Reading a nanobody's fit to the acyl carrier protein of Streptomyces

The target is an acyl carrier protein from Streptomyces, and the binder is a nanobody. The site poses a mixed chemical problem. Greasy target residues (Phe68, Leu79, Leu87, Leu94, Phe95) lie among charged ones, with Arg23 and Arg27 on one side and Glu70, Asp80 and Glu93 elsewhere. A binder has to cover the grease without stranding the charges. Structures and binding verdicts alike are computed, the verdicts from how well each predicted interface scores; nothing is measured, and real binding is unknown.

Target sequence: MATTRRETLEDLIHWRRDLPELRAALRRHTGPATVTFTRSHAAAALERTIAGLAIPSQLAAWTQAVHFEEDVDINDNDLDLLTQFLLELSTPELFTPVTLATCQHWLVRLRSTLDG

Starting nanobody: QVQLVESGGGLVQAGGSLRLSCAASGRTYLIQMVGWFRQAPGKEREIVGAILINNGRTYYADSVRGRVTISRDYAQNTVYLQMNSLKPEDTAVYYCAAITMSDDGDDDENSIDIYWGQGTQVTVSS

A model of the two together, with the target as the first chain:
């Protein structure tokens, strides 16, 4: 089945494929598409890294791909929180290194700010 | 390569306003994000806010939220930091940083680089 741009963007925010495959697919599939990045997507990426299924440098690279993709949106309720998440993990040189401790801290933060 | 020059700093009374400018030159088409940072004497550098160039999404640190606005002028390759209701604790050297990303055509990850300006002094008197 051919992958559309929207399907590729969904695969990106769910981190379903290796990043080089996702980048190549996004270059091939152009056109209007928008997907919404959520707390669940952020938490899943953190959990994947804490579980050892990815290393912190891979999380940083994935976060860069999400952060700088103009077709990935964030709902109003989580805009400030998830923008900070993407900013800090995508450009750790401006903040702190991405470590397992960073991941655990963020996971707690994402879960503890939910009300409903 | 990208060069950044900050301007607009100066001395202002508490409660006043200033607009800082971050003028970019060089390979500006590679810039994905511009951040504003500040560093007061004896303190660590801290983020003030940032703007994503492609979609205009902004972020503001809690210490300045509601008092600052980041905007851009596409024609002049310039990003602005509007600061209102200034307090003495806003006294610092303010820096802009540009984050660039190049698609080098390999299957490898994109190349990320960070370029800093030289800074502009903001002094808020009581």
């Amino acid at each position: 089945m051919a992958t559309t741009r929207r399907e590729t963007l969904e695969d990106l925010i769910h981190w379903r494929r290796d990043l080089p495959e996702l980048r190549a697919a996004l270059r091939r599939h152009t056109g209007p598409a928008t997907v919404t990045f959520t707390r669940s997507h952020a938490a899943a990426a953190l959990e994947r890294t804490i579980a050892g299924l990815a290393i912190p440098s891979q999380l940083a690279a994935w976060t860069q791909a999400v952060h700088f993709e103009e077709d990935v949106d964030i709902n109003d309720n989580d805009l400030d929180l998830l923008t900070q998440f993407l900013l800090e993990l995508s450009t750790p040189e401006l903040f702190t290194p991405v470590t397992l401790a960073t991941c655990q801290h963020w996971l707690v933060r994402l879960r503890s700010t939910l009300d409903g | 390569q990208v060069q950044l020059v900050e301007s607009g700093g100066g001395l202002v009374q508490a409660g006043g306003s200033l607009r800082l400018s971050c003028a970019a030159s060089g390979r500006t088409y590679l810039i994905q994000m511009v951040g504003w940072f500040r560093q007061a004497p004896g303190k660590e550098r801290e983020i003030v806010g940032a703007i994503l160039i492609n979609n205009g999404r902004t972020y503001y640190a809690d210490s300045v939220r509601g008092r600052v606005t980041i905007s851009r002028d596409y024609a002049q390759n310039t990003v602005y930091l509007q600061m209102n209701s200034l307090k003495p604790e806003d006294t610092a050297v303010y820096y802009c940083a540009a984050i660039t990303m190049s698609d080098d055509g390999d299957d490898d990850e994109n190349s990320i680089d960070i370029y800093w300006g030289q800074g502009t002094q903001v002094t808020v008197s009581s």

Numbering runs sequentially along each chain, not by an antibody scheme. Each trial changes the running best, which at first is the starting nanobody.

Trial 1. In CDR2, R57H and Y59R swap a long cation for a smaller ring and an aromatic ring for a cation; in CDR3, D107L and I112L join them. Does the interface hold?
Result: the predicted effect is strongly negative, and the running best stays as it is. Before, Arg57 hydrogen-bonds to the backbone of the target's Val72 and lies against its Leu79 and Thr83, Tyr59 covers Gln84 and Leu87, Ile112 rests on Gln64, and Asp107 only grazes Pro20 and Arg27. Afterwards the model finds no placement it trusts, so new contacts cannot be read. Losing the aromatic ring beside Leu87 may contribute, but four mutations share the blame.

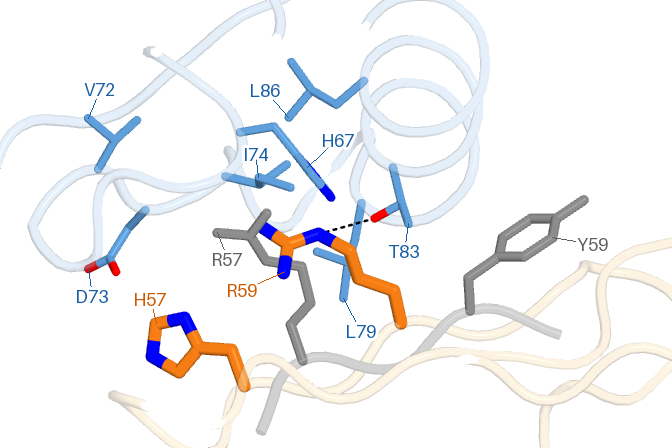
Binder mutations R57H and Y59R near target residues Val72, Leu79 and Thr83, with old side chains gray, new ones orange and the target blue. These views use one predicted model apiece and draw its polar contacts as dashes; only those that persist from model to model count as bonds in the text.

Trial 2. Two CDR3 acids become hydrophobic or aromatic: D103I and D108Y. What do they change?
Result: nothing much; the predicted effect is neutral, and neither mutation is kept. Asp103 has no lasting contact, and Ile103 merely brushes the target's Arg27. Position 108 stays at the edge of Arg23 as either Asp or Tyr. The new side chains probably find too little surface to matter.

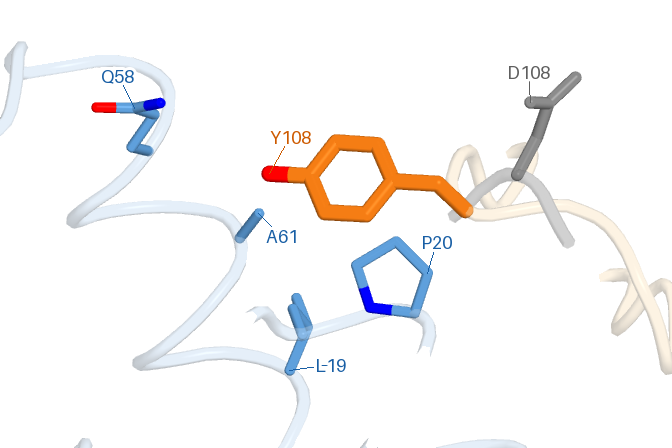
Binder mutation D108Y near target residues Leu19, Pro20, Gln58 and Ala61.

Trial 3. R57K keeps the positive charge in CDR2, Y59R adds another, and N110A trims a polar side chain in CDR3. Is charge at 57 enough?
Result: the predicted effect is strongly negative, so the running best is unchanged. Arg57 and Tyr59 start with the contacts described in trial 1, and Asn110 just touches the target's Arg23. Again no trustworthy placement emerges. Y59R is common to both failures, which makes the loss of the aromatic ring a suspect, not a proven cause.

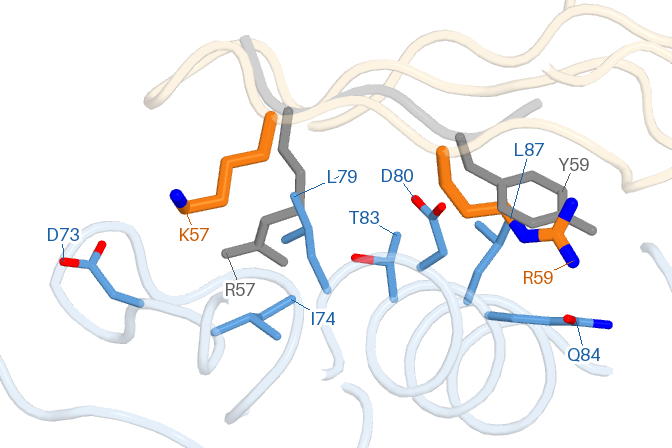
Binder mutations R57K and Y59R near target residues Ile74, Leu79, Thr83 and Leu87.

Trial 4. D103I and D108Y return, now with G105E, which puts an acid in the same CDR3 loop. Does the third mutation matter?
Result: the predicted effect is positive, and all three mutations carry forward. Ile103 now lies against the target's Arg23 and Tyr108 against Pro20, while Asn110 gains a hydrogen bond to Arg23. In CDR2, Tyr59 also reaches Thr83. G105E is the only difference from trial 2, so it seems to tip the balance, yet Glu105 itself makes no lasting contact. The contacts do not explain how it helps.

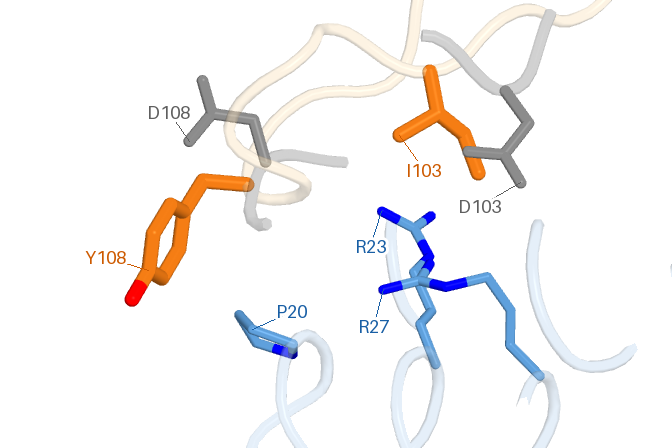
Binder mutations D103I and D108Y near target residues Pro20, Arg23 and Arg27.

Trial 5. In CDR2, L52R replaces grease with a cation, and Y59F removes only a hydroxyl. Which way does the pair push?
Result: negative is the predicted effect, and neither mutation is kept. Leu52 covers the target's His67 and Phe68; Arg52 hydrogen-bonds to His67 but leaves Phe68. Phe59 still meets Thr83 and Gln84 and adds Asp80, but loses Leu87. Arg57 also drops its hydrogen bond to Val72. The new polar contacts may not repay the lost hydrophobic cover.

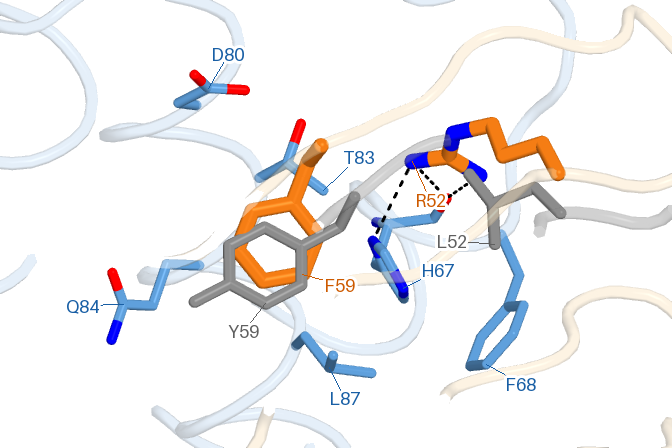
Binder mutations L52R and Y59F near target residues His67, Phe68, Thr83 and Leu87.

Trial 6. N54S in CDR2 and I99V in CDR3 are modest trims, whereas Y108G, also in CDR3, removes a whole side chain. Is the loss felt?
Result: the predicted effect is neutral, and the running best stands. Ser54 keeps Asn54's contact with the target's Glu70. Val99 keeps Thr91 and exchanges Leu94 for Phe68. Gly108 gives up Pro20 and only skims Arg23. Tyr108 may contribute little in this background, or another mutation may offset its loss.

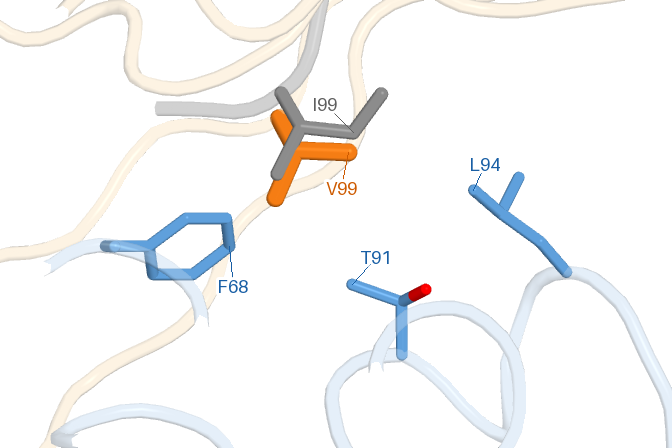
Binder mutation I99V near target residues Phe68, Thr91 and Leu94.

Trial 7. Two CDR3 isoleucines change: I112V shortens one, and I114K replaces the other with a cation. Can the site take them?
Result: the predicted effect is strongly negative; both are dropped. Ile112 rests on the target's Gln64, which Val112 only brushes. Lys114 keeps Leu94 and gains Glu93, including a hydrogen bond to its backbone. Even with an acid nearby, placing a charge against greasy Leu94 may be costly.

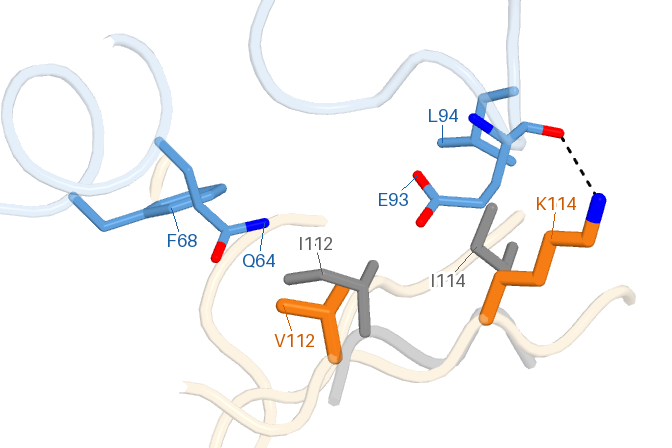
Binder mutations I112V and I114K near target residues Gln64, Phe68, Glu93 and Leu94.

Trial 8. M33Q in CDR1 adds polarity, Y59W in CDR2 enlarges an aromatic, and CDR3 takes I99V and S102D. What is the sum?
Result: the predicted effect is positive, and all four mutations carry forward. Met33 touches the target's His67, Phe68 and Leu87; Gln33 hydrogen-bonds to His67 and keeps Phe68. Trp59 retains Thr83, Gln84 and Leu87 and adds Asp80, with a hydrogen bond to its backbone. Val99 swaps Leu94 for Phe68, and Asp102 has no lasting contact. The larger ring and the new polar contacts plausibly help, though none is isolated.

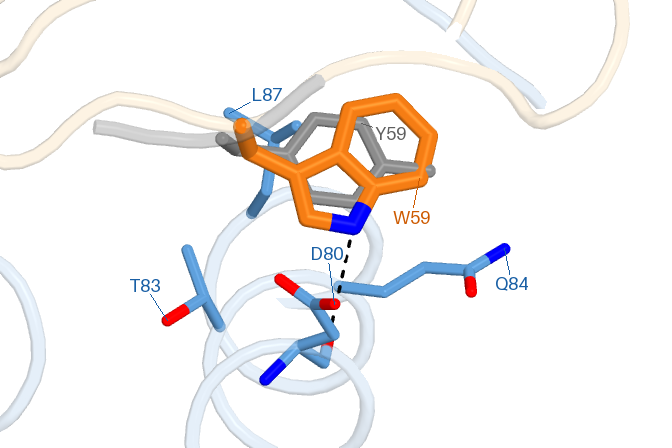
Binder mutation Y59W near target residues Asp80, Thr83, Gln84 and Leu87.

Trial 9. CDR2 receives A50L and R57K, and CDR3 receives I103T and Y108I. Does added bulk at 50 make up for the other changes?
Result: the predicted effect is strongly negative, and the running best remains. Leu50 meets the target's Leu87, just as Ala50 does. Lys57 loses Arg57's contacts with Ile74 and Thr83. Position 103 merely grazes Arg27 before and after, while Ile108 keeps only traces of Tyr108's hold on Arg23, Ala24 and Arg27. Losing the aromatic ring beside the arginines may be part of the cost.

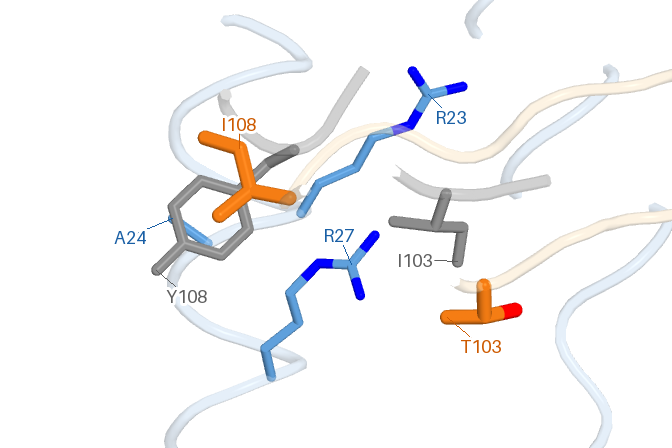
Binder mutations I103T and Y108I near target residues Arg23, Ala24 and Arg27.

Trial 10. W59Y restores the original CDR2 tyrosine, and M101E puts an acid in CDR3. Is this a step back?
Result: no, the predicted effect is positive, and both mutations carry forward. Tyr59 keeps the target's Gln84 and Leu87 but gives up Trp59's contacts with Asp80 and Thr83. Glu101 stays against Phe68, as Met101 does. Nearby, Ile112 gains Phe68 and Phe37 gains Phe95. The contacts at the two changed positions do not explain the improvement.

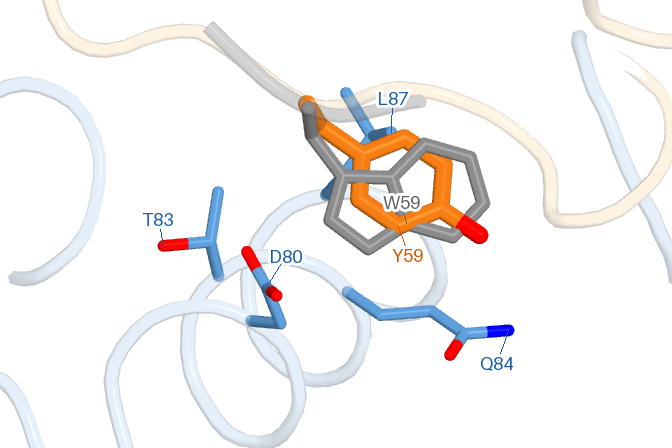
Binder mutation W59Y near target residues Asp80, Thr83, Gln84 and Leu87.

Trial 11. Four CDR3 mutations arrive together: V99N, E101D, Y108D and E109I. Can an acid at 108 exploit the target's arginines?
Result: it does form a salt bridge with Arg27, yet the predicted effect is strongly negative, and nothing is kept. Tyr108 had covered Pro20, Arg23 and Ala24, with a hydrogen bond from its own backbone to Arg23. Asn99 only skims Phe68 and Thr91, where Val99 sat firmly; Asp101 loses Phe68, and Ile109 touches nothing lastingly. One salt bridge probably cannot replace so much lost surface.

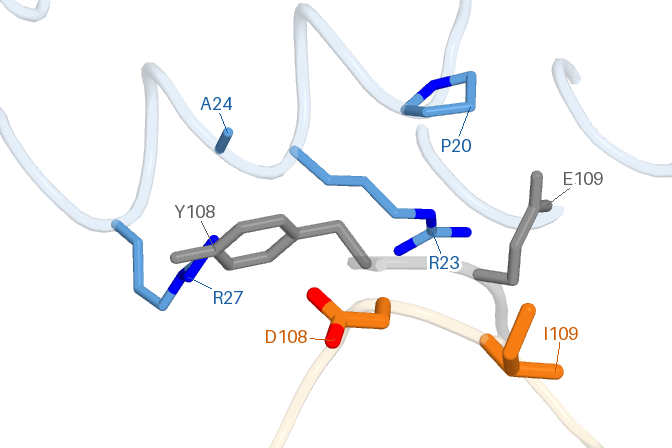
Binder mutations Y108D and E109I near target residues Pro20, Arg23, Ala24 and Arg27.

Trial 12. Y59S in CDR2 and I103T in CDR3 both leave small hydroxyl side chains. How much does size count?
Result: the predicted effect is negative, so the running best holds. Ser59 barely reaches the target's Gln84 and Leu87, which Tyr59 covers, and Thr103 only grazes Arg23, where Ile103 rests. Asn110 gains a hydrogen bond to Arg23, but Arg57 loses its bond to Val72. Both replacements are probably too small to fill the space.

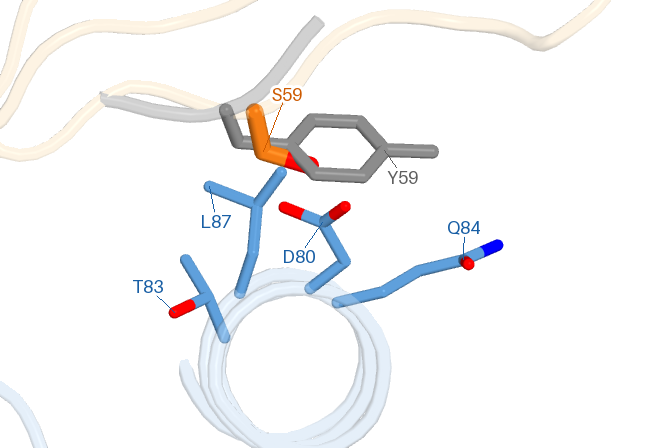
Binder mutation Y59S near target residues Asp80, Thr83, Gln84 and Leu87.

Trial 13. CDR3 takes V99L, I103E, E105N and N110W. Do more bulk and a relocated acid suit the site?
Result: here the predicted effect is negative, and all four are dropped. Leu99 holds the target's Thr91 and Leu94 but leaves Phe68. Glu103 loses Arg23, and Asn105 loses a slight touch on Arg27. Trp110 stays on Arg23 without Asn110's hydrogen bond to Gln64. Tyr108 also lets go of Arg23. Removing the acid at 105 may weaken attraction to the arginines, but the mutations cannot be separated.

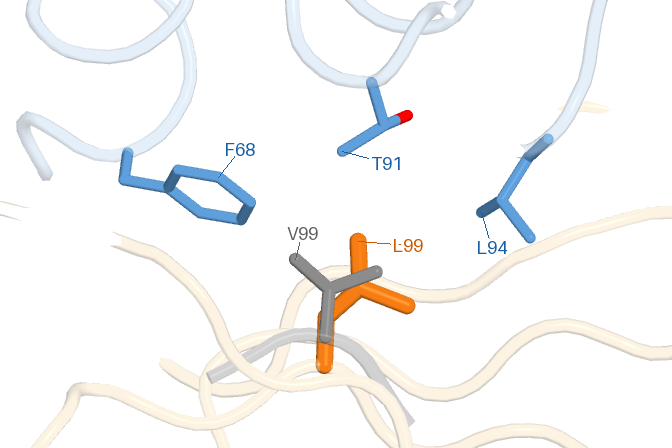
Binder mutation V99L near target residues Phe68, Thr91 and Leu94.

Trial 14. A50Y and L52H put rings in CDR2, while D107Y and E109D alter CDR3. Do extra rings help?
Result: the predicted effect is strongly negative, and the running best is untouched. Tyr50 still meets the target's Leu87, but His52 only brushes His67, where Leu52 sits firmly. Tyr107 gains Arg27; Asp109 loses faint contacts with Pro20 and Arg23. Meanwhile Tyr59 loses Leu87 and Arg57 loses Thr83. Bulk at 50 may crowd these neighbors.

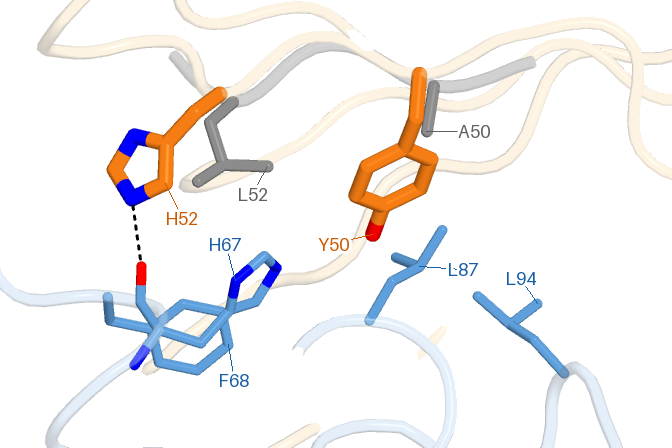
Binder mutations A50Y and L52H near target residues His67, Phe68, Leu87 and Leu94.

Trial 15. In CDR3, E101M reverses an earlier change, while Y108D and N110D add acids near the target's arginines. Do the charges pay?
Result: the predicted effect is negative; none is kept. Met101 still covers Phe68. Asp108 keeps Pro20 but loses Arg23 and Ala24, and Asp110 only skims Arg23 and Gln64, giving up Asn110's hydrogen bond to Gln64. As in trial 11, an acid at 108 probably offers too little surface to stand in for tyrosine.

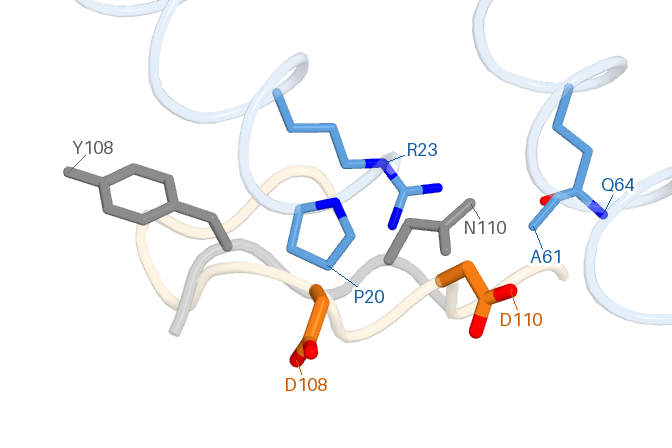
Binder mutations Y108D and N110D near target residues Pro20, Arg23, Ala61 and Gln64, with the old binder laid onto the new pose.

Trial 16. A97N adds a polar group and I112V trims a methylene, both in CDR3. Does either register?
Result: the predicted effect is neutral, and the running best stays. Asn97 settles against the target's Leu94, which Ala97 only grazes. Val112 keeps Gln64 but loses Phe68. These small gains and losses may cancel. I112V is tolerated here, which shifts suspicion for trial 7 towards I114K, though the backgrounds differ.

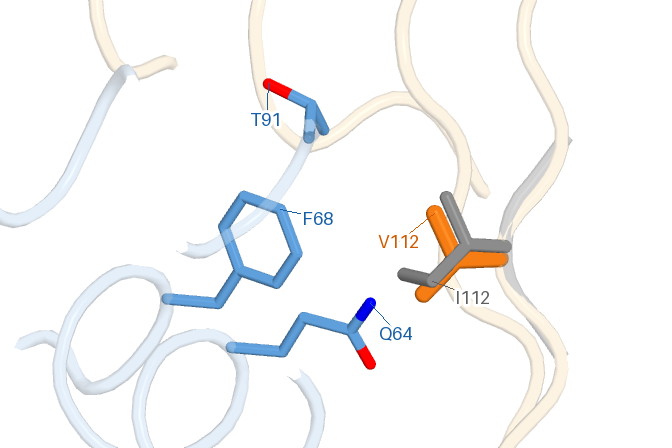
Binder mutation I112V near target residues Gln64, Phe68 and Thr91.

Trial 17. In CDR2, A50S is a tiny change, while R57Q removes a positive charge. Is the arginine indispensable?
Result: apparently not, since the predicted effect is neutral; still, neither mutation is adopted. Ser50 only brushes the target's Leu87. Gln57 hydrogen-bonds to Thr83 but loses Arg57's bond to the Val72 backbone and its contacts with Ile74 and Leu79. Gln57's polar side chain may replace part of what arginine provides.

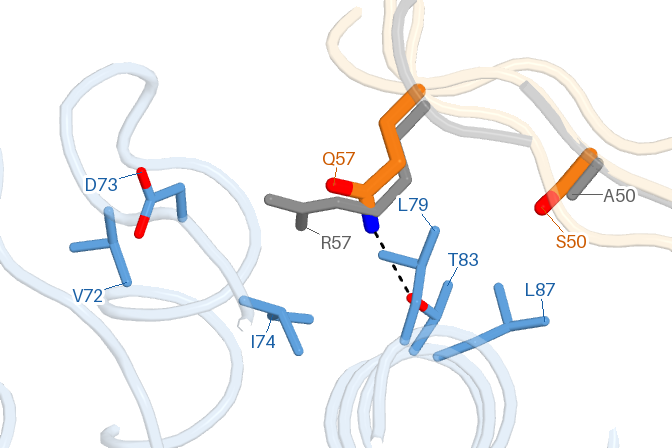
Binder mutations A50S and R57Q near target residues Val72, Ile74, Thr83 and Leu87.

The overall best is the design reached in trial 10. It differs from the start by M33Q, I99V, M101E, S102D, D103I, G105E and D108Y, and its predicted binding is far better.

Final nanobody: QVQLVESGGGLVQAGGSLRLSCAASGRTYLIQQVGWFRQAPGKEREIVGAILINNGRTYYADSVRGRVTISRDYAQNTVYLQMNSLKPEDTAVYYCAAVTEDIDEDDYENSIDIYWGQGTQVTVSS

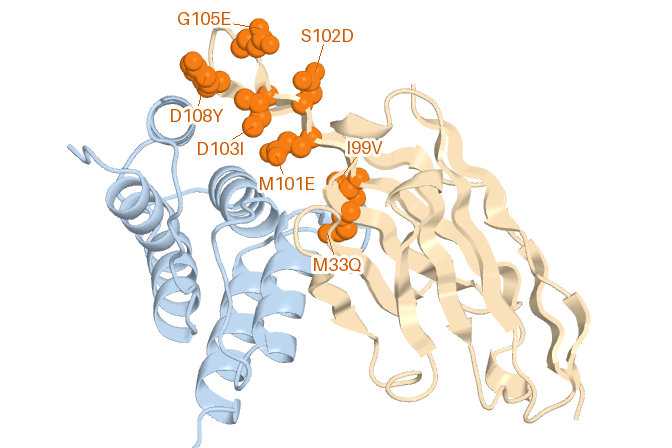
The whole final complex, with the target pale blue, the binder pale orange and the side chains that differ from the start shown as orange spheres.

What does this target want from a binder? The predictions favor tyrosine or tryptophan at 59, against Gln84 and Leu87; arginine, phenylalanine and serine there all appear in losing combinations. They favor leucine at 52 over arginine or histidine, and a small residue at 50, since leucine and tyrosine accompany large losses. Arginine at 57 makes many contacts, but glutamine can be tolerated.

In CDR3, valine or isoleucine suits 99, beside Phe68 and Thr91, and isoleucine suits 114, beside Leu94; lysine at 114 is best avoided. Isoleucine at 103 and tyrosine at 108 cover the Arg23 side, although glycine at 108 was neutral in an earlier background. Glutamate at 105 appears to help without a clear contact. Asparagine at 110 can bond to Gln64, and its replacements all sit in losing sets. Framework residues Phe37, Ile47 and Trp116, never varied, cover Leu94 and Phe95.

The main thing to avoid is giving up snug hydrophobic or aromatic cover for a lone charge. Most mutations were tested together, so these are leanings, not rules.